# Designing a nanobody against an ARMC9 CTLH-like domain

The target is an ARMC9 CTLH-like domain-containing protein from Mesangiospermae.

Target sequence: MVLITTFSKLEVSILRYYIVQAVQFGRKDKLTEFFGIYGNDLLQSGQDWTPWFAIPYLKNPSLDPQFRVYFSREWFDALHLSFRNFLSEIFNGTHILQQKLCLMF

Starting nanobody, numbered sequentially rather than by an antibody scheme: EVQLVESGGGLVQPGGSLRLSCAASGGTIGPGMVGWFRQAPGKEREFVAAIVTRSGAAAYADSVKGRFTISADNSKNTAYLQMNSLKPEDTAVYYCAKPSGSDGSDWGQGTLVTVSS

Predicted complex (target, then binder):
């Protein structure tokens, strides 16, 4: 149960990271595509995705009080650590593979 | 570029209903996303609702959830905001928009909604 809960939170964070990257690279086309494909699933996930649907309309989400934390180094570092810990649990300490997957960040 | 014209605003009593329209010209309302925002006097523009026009996935601000319904009709090239159980705090100028790549969203001119007895 703890691992399943951790995976769900990690999945939410990775999806949010994707959105943040699309914003930072100026890819509003990727934002619209993302919500076009995943929109219904996000709304049914039990997480509050509603504010995130507004992001394609914001000029600078990194300055918005609701979103600026997701553009911070502290948030990214926490996500990166969570991802590494998840891989460690899955692969029972297979260090080389864990490092390769973490470099995807 | 796509031009958006809002209509349907007006004066309504608390508890009443209005349907706002967002008609697109110079392009199509779909594909992609259409959103509604509102701005009350002295306040910043706030998110109300957005819809993904192909899938129908719709998100609503907490303050309007359960009372407002966003929809899109591609055959009429128009998006709608059905507003039920209106409250005085819903008083605002309502704007529709699509995301744009040049300098922000393609905003409409707005339509005034006043909820007052």
């Amino acid at each position: 149960m703890v691992l399943i809960t951790t995976f769900s939170k990690l999945e939410v964070s990775i999806l949010r990271y994707y959105i943040v990257q699309a914003v930072q690279f100026g890819r509003k086309d990727k934002l619209t595509e993302f919500f076009g494909i995943y929109g219904n699933d996000l709304l049914q996930s039990g997480q509050d995705w509603t504010p995130w649907f507004a992001i394609p309309y914001l000029k600078n989400p990194s300055l918005d009080p609701q979103f600026r934390v997701y553009f911070s180094r502290e948030w990214f570092d926490a996500l990166h650590l969570s991802f590494r810990n998840f891989l460690s649990e899955i692969f029972n300490g297979t260090h080389i593979l864990q490092q390769k997957l973490c470099l995807m960040f | 570029e796509v031009q958006l014209v809002e209509s349907g605003g007006g004066l309504v009593q608390p508890g009443g209903s209005l349907r706002l329209s967002c008609a697109a010209s110079g392009g199509t309302i779909g594909p992609g996303m259409v959103g509604w925002f509102r701005q009350a006097p002295g306040k910043e523009r706030e998110f109300v609702a957005a819809i993904v026009t192909r899938s129908g996935a719709a998100a609503y601000a907490d303050s309007v959830k359960g009372r407002f319904t966003i929809s899109a009709d591609n055959s009429k090239n128009t998006a709608y905001l059905q507003m039920n159980s209106l409250k005085p705090e819903d008083t605002a100028v309502y704007y529709c928009a699509k995301p744009s790549g040049s300098d922000g969203s393609d905003w409409g001119q707005g339509t005034l909604v006043t909820v007052s007895s």

Every structure and binding outcome here is a computational prediction, not a measurement.

## G35V and A50Y

What happens when two small binder residues grow? G35 in CDR1 hydrogen-bonds through its backbone to target Y57, while A50 in CDR2 has no consistent contact.

The predicted loss is large, and the starting design remains the incumbent. The candidate has no reliable pose to inspect, though crowding by either side chain is plausible.

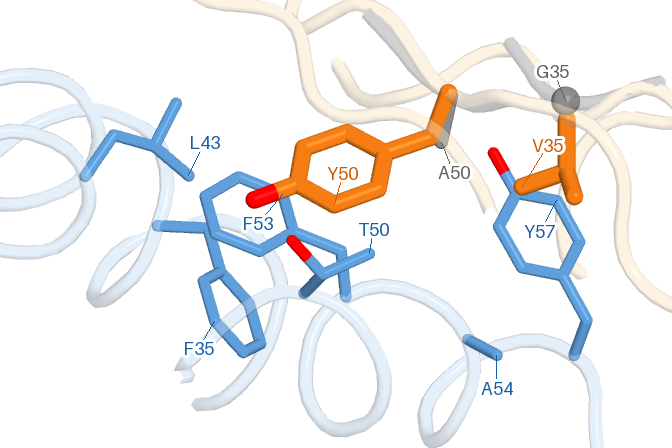
A50Y and G35V are overlaid on the earlier pose near target F53, A54 and Y57, with old side chains gray, new ones orange and target residues blue. In every panel, a dashed line is a polar contact in that particular model; the discussion ignores those that don't recur across predictions.

## A59T and K98R

Does threonine suit the binder's A59, which lies in CDR2 against target T50 and F53? The accompanying K98R changes a CDR3 residue that grazes target Y57.

Predicted affinity is essentially unchanged, so neither is kept. T59 adds contact with target L43 and a hydrogen bond to T50, while R98 stays peripheral. Binder A57 loses target N40, perhaps offsetting the additions.

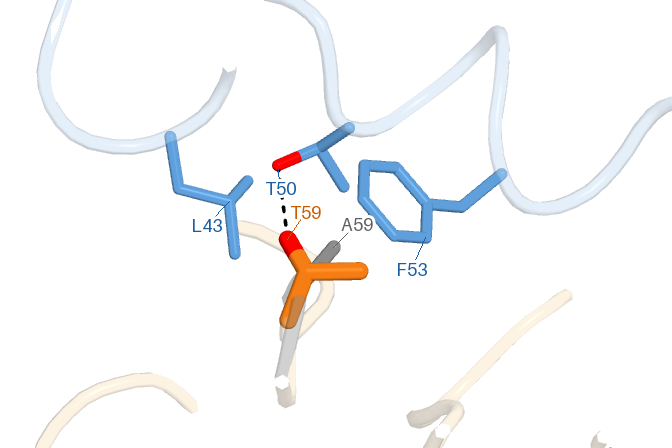
A59T is shown with target L43, T50 and F53.

## G30S and V52T

What do two new hydroxyls do? Binder G30 in CDR1 has no lasting contact, and V52 in CDR2 rests against target F35 and G36.

Together they are predicted to stabilize the complex greatly, and this candidate becomes the incumbent. S30 stays off the target and T52 keeps valine's partners, but binder S55 now hydrogen-bonds to the target's G36 backbone, and P99 reaches target T32. The loops may sit better, though neither substitution can be credited alone.

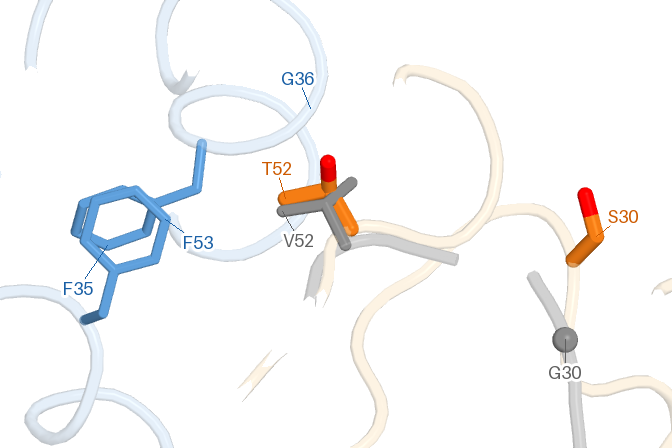
V52T and G30S are shown with target F35, G36 and F53.

## T52I, A57S and S100G

Can CDR2 rearrange its polar groups? Binder T52 touches target F35 and G36, and A57 touches G39 and N40. In CDR3, S100 only brushes target K28.

This candidate is expected to be a much weaker binder and is dropped. I52 trades target G36 for F53, S57 hydrogen-bonds to N40 but leaves G39, and G100 makes no stable contact. Binder S55 loses its bond to G36, suggesting that CDR2 has been nudged off this helix.

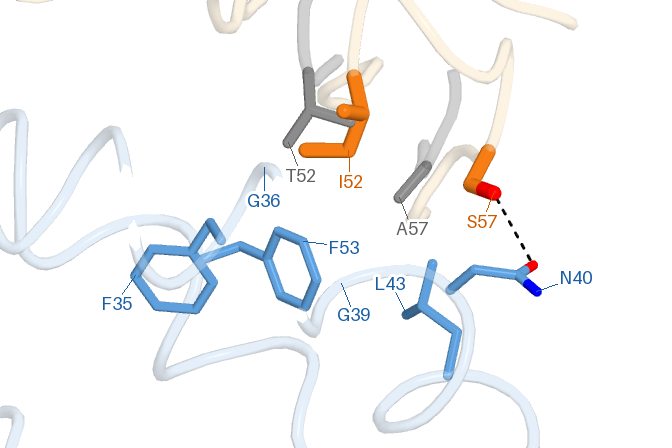
T52I and A57S are shown with target F35, G36, G39, N40 and F53.

## A57V and P99L

Is there room for more hydrocarbon? Binder A57 meets target G39 and N40, while P99 in CDR3 meets T32, P56 and Y57.

The pair is predicted to improve binding, and both carry forward. V57 adds target G36 and F53, probably filling space left open by the helix's glycines. L99 exchanges target T32 for K28. Binder M33 gains a backbone hydrogen bond to target Y57, and W107 also reaches that ring, although M33 loses target T32 and A59 loses T50.

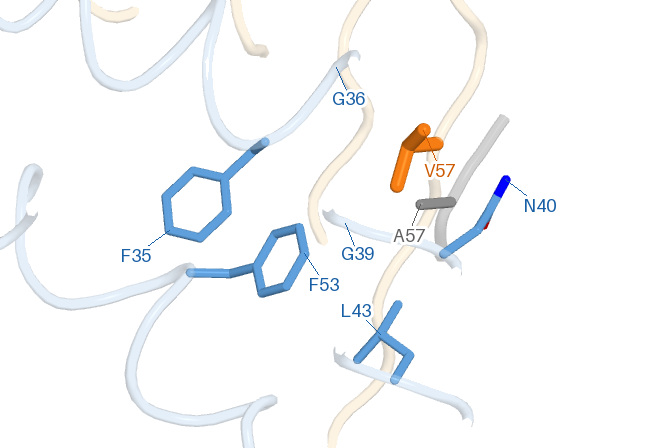
A57V is shown with target G36, G39, N40 and F53.

## G35T and V57E

How do polar replacements fare at the binder's G35, whose backbone bonds to target Y57, and V57, which covers target G36, G39, N40 and F53?

Predicted affinity is far lower, and the incumbent stays. The pose shifts, E57 finds no steady partner, and the backbone bonds from binder positions 33 and 35 to target Y57 disappear. Burying a charge in valine's place is probably costly, and threonine may crowd the tyrosine.

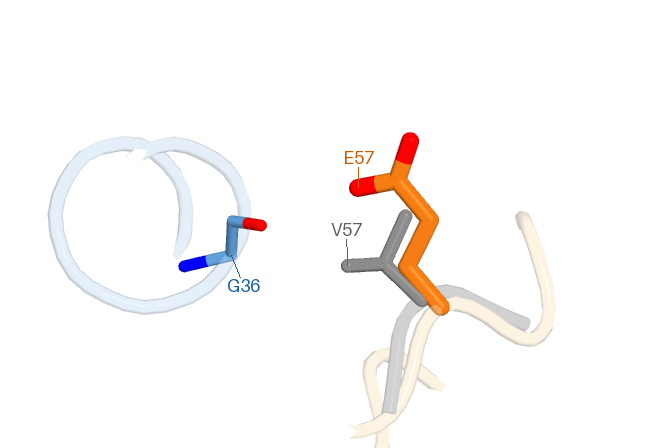
V57E is shown near target G36, with the old binder overlaid on the new pose.

## G32S, V34I and S105V

Do peripheral residues matter? Binder G32 in CDR1 grazes target T32, while V34 in CDR1 and S105 in CDR3 each skim target Y57.

The result is a predicted gain, making this the new incumbent. S32 and I34 remain marginal, but V105 settles against Y57. Binder S102 now hydrogen-bonds to the backbone of target G26, and its own backbone pairs with that of K28 and D29. Valine on the ring may anchor CDR3, though its effect is not isolated.

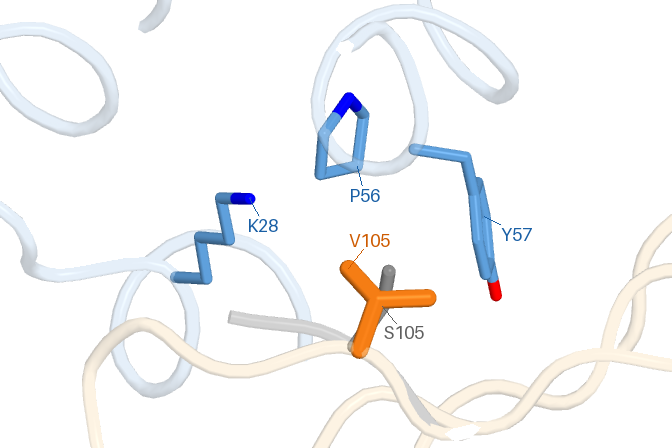
S105V is shown with target K28, P56 and Y57.

## M33Y, G35M and S102Q

Will the interface take bulkier residues? Binder M33 in CDR1 contacts target F35, F53 and Y57. It and G35 both bond to Y57 through their backbones, while S102 bonds to target G26, K28 and D29.

The trio is predicted to destabilize the complex severely and is discarded. No dependable pose emerges. All three sit at hydrogen-bonding sites where extra bulk could interfere.

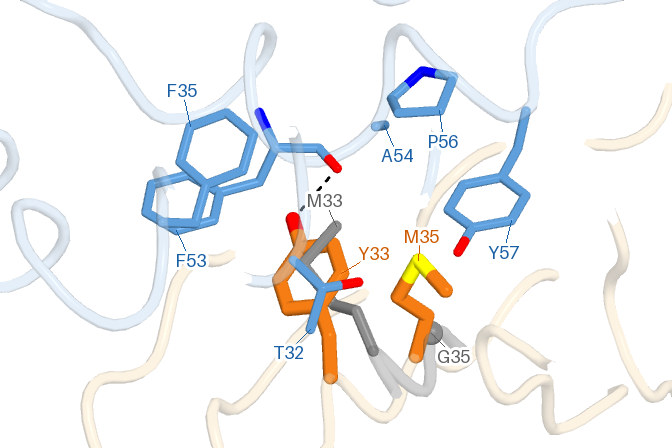
M33Y and G35M are shown with target F35, F53 and Y57.

## G35L and S102P

What about nonpolar residues at the binder's G35, bonded to target Y57, and S102, bonded to the backbone at target G26, K28 and D29?

A far weaker binder is expected, so the incumbent holds. The placement is too uncertain to read. Proline has no amide hydrogen to donate, and leucine may not fit where glycine does.

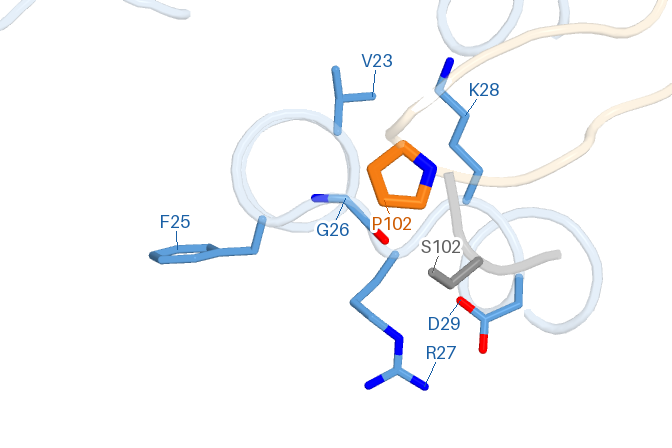
S102P is overlaid on the earlier pose near target G26, R27, K28 and D29.

## G104S and V105I

Does CDR3 respond to modest enlargement? Binder G104 has no regular partner, and V105 leans on target Y57.

Predicted binding stays about level, and neither is adopted. S104 remains free, while I105 keeps the ring contact, as suits a similar hydrophobe. Binder D103 gains a salt bridge to target K28 but S102 loses its bond to D29, possibly an even trade.

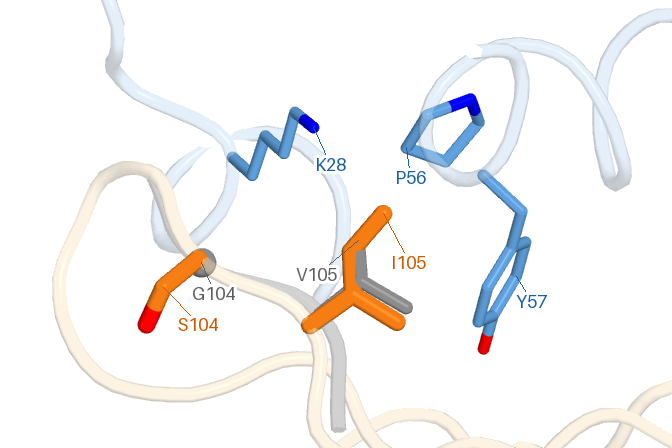
V105I and G104S are shown with target K28, P56 and Y57.

## M33D, S55N and D103Q

Can a charge move from CDR3 to CDR1? Binder M33 sits among target F35, F53 and Y57, S55 in CDR2 bonds to the G36 backbone, and D103 in CDR3 touches G26.

These substitutions are predicted to impair binding sharply and are left behind. Without a credible pose, blame is uncertain, but aspartate is a poor chemical match for an aromatic patch.

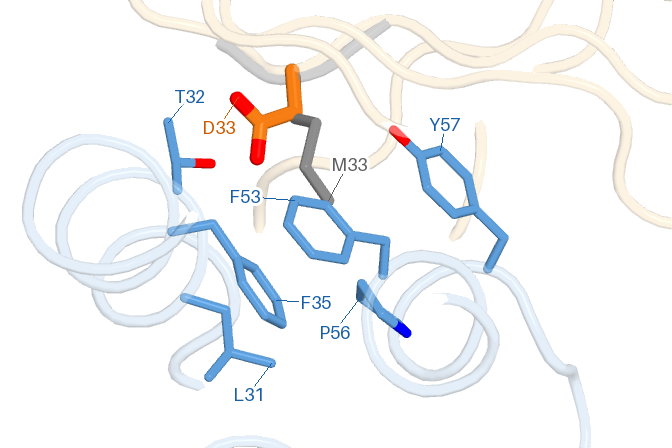
M33D is overlaid on the earlier pose near target F35, F53 and Y57.

## A58P, L99I and S102V

How do more constrained residues behave? Binder A58 in CDR2 brushes target L43, L99 contacts K28, P56 and Y57, and S102 bonds to G26, K28 and D29.

The incumbent stays, as this is a large predicted loss with no trustworthy pose. Branching close to the backbone could disturb CDR3, or proline could distort CDR2.

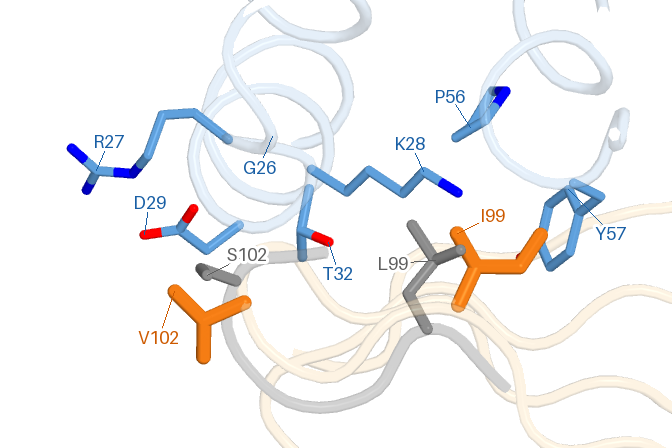
L99I and S102V are overlaid on the earlier pose near target G26, K28, D29, P56 and Y57.

## A58S and S102G

Does the binder need the side chain of S102, its link to target G26, K28 and D29? Alongside, A58S alters a glancing contact with target L43.

Predicted affinity hardly moves, and the incumbent is retained. S58 still just grazes L43. G102 keeps the backbone bond to K28, while binder D103 forms backbone bonds to G26 and K28. Close approach therefore seems to matter more than serine's hydroxyl.

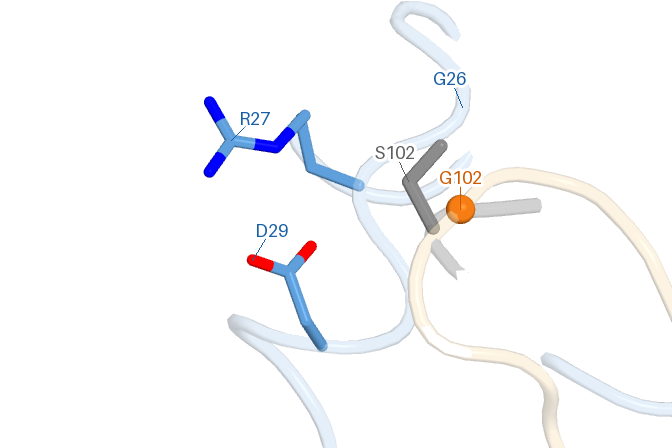
S102G is shown with target G26, R27 and D29.

## D103Y and V105D

What if CDR3's aspartate changes place? Binder D103 lies against target G26, and V105 against Y57.

Predicted affinity is lower, so both are dropped. Y103 only skims target K28, P56 and Y57, D105 makes no lasting contact, and binder S102 loses its hydrogen bonds. This fits the idea that hydrophobic contact at 105 steadies the loop, though tyrosine may also displace it.

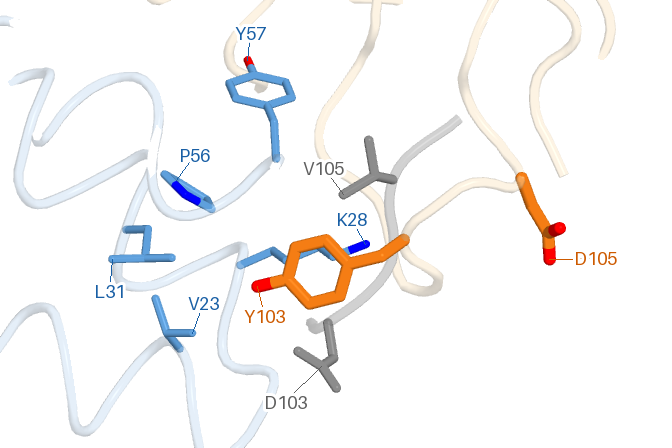
D103Y and V105D are shown near target K28, P56 and Y57, with the old binder overlaid on the new pose.

## L99Y and S102M

Can CDR3 use larger side chains? Binder L99 touches target K28, P56 and Y57, and S102 bonds to G26, K28 and D29.

The candidate is predicted to destabilize the complex greatly and is set aside. Y99 keeps leucine's partners and adds target L31, but M102 merely rests against R27, without the hydrogen bonds. Binder D103 also leaves target G26. The added packing apparently cannot replace the backbone pairing.

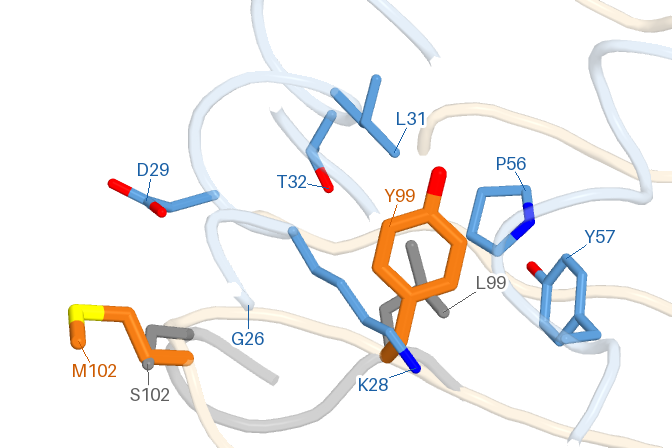
L99Y and S102M are shown with target K28, D29, L31, P56 and Y57.

## S32W, M33Y and V57S

Do aromatics in CDR1 combine with serine in CDR2? Binder S32 grazes target T32, M33 contacts F35, F53 and Y57, and V57 spans G36, G39, N40 and F53.

Binding is predicted to suffer badly, leaving the incumbent in place. No convincing pose forms. The rings may overcrowd CDR1 while serine gives up valine's packing.

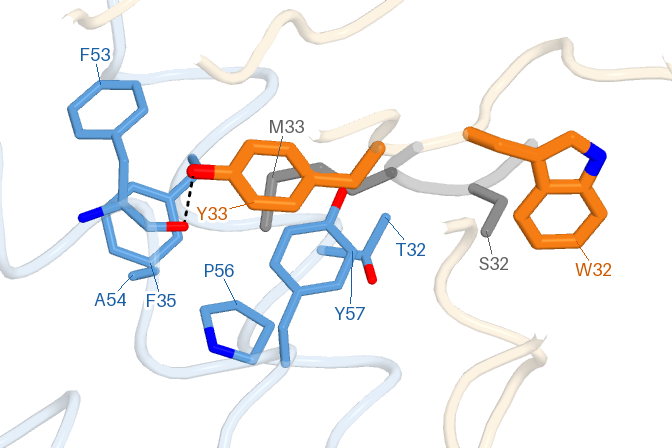
M33Y and S32W are shown with target T32, F35, F53 and Y57.

## S102H, G104D and V105W

What follows from enlarging three CDR3 residues? Binder S102 bonds to target G26, K28 and D29, G104 has no fixed partner, and V105 touches Y57.

The predicted loss is large, and none is kept. W105 contacts target K28, P56 and Y57 and hydrogen-bonds to the P56 backbone. Yet H102 only brushes G26 and K28, and D104 hardly reaches K28. Losing the bonds at 102 probably outweighs tryptophan's additions.

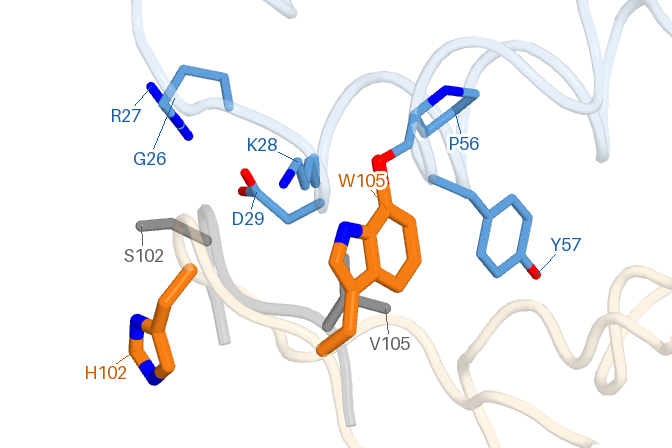
V105W and S102H are shown with target G26, K28, D29, P56 and Y57.

## V57S and G101A

What does trading hydrocarbon between loops do? Binder V57 covers target G36, G39, N40 and F53, while G101 in CDR3 skims D29.

This is expected to be a weaker binder, and the incumbent stands. S57 retains only G39, A101 has no steady contact, and binder S102 loses its bonds to target G26 and K28. Serine likely underfills the site, and alanine may restrict CDR3's shape.

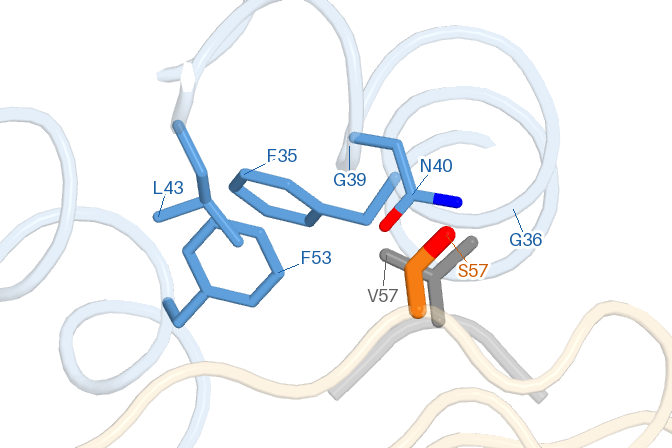
V57S is shown with target G36, G39, N40 and F53.

## What this target wants

The best design carries G30S, G32S, V34I, V52T, A57V, P99L and S105V. It has a confidently modelled interface and far higher predicted affinity than the start.

Final sequence: EVQLVESGGGLVQPGGSLRLSCAASGGTISPSMIGWFRQAPGKEREFVAAITTRSGVAAYADSVKGRFTISADNSKNTAYLQMNSLKPEDTAVYYCAKLSGSDGVDWGQGTLVTVSS

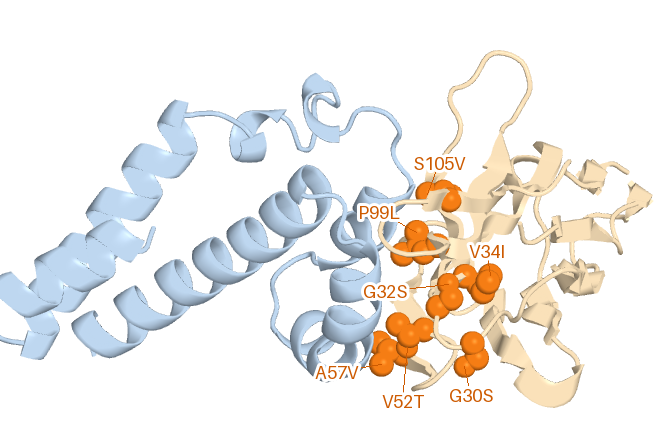
The final complex shows the target in pale blue, the binder in pale orange and side chains that differ from the start as orange spheres.

The predictions favor a hydrophobic surround for target Y57, supplied by binder M33, F37, A97, L99, V105 and W107, with backbone hydrogen bonds from M33 and G35. Position 105 appears to accept valine or isoleucine. Every candidate replacing M33, G35 or L99 brings a large predicted loss, although always alongside other substitutions.

Along the target helix from F35 to N40, the predictions favor compact residues: binder T52, S55 bonded to the backbone, and hydrophobic V57. Binder A59 and framework F47 cover the neighboring surface, at target L43 and F53 and at T50 and A54 respectively.

Beside target G26 to D29, they favor serine or glycine at binder position 102, apparently small enough to let the backbones pair. They argue against bulk at binder positions 35 and 102, charge at 33, 57 or 105, and extra side-chain contacts gained at the expense of backbone hydrogen bonds.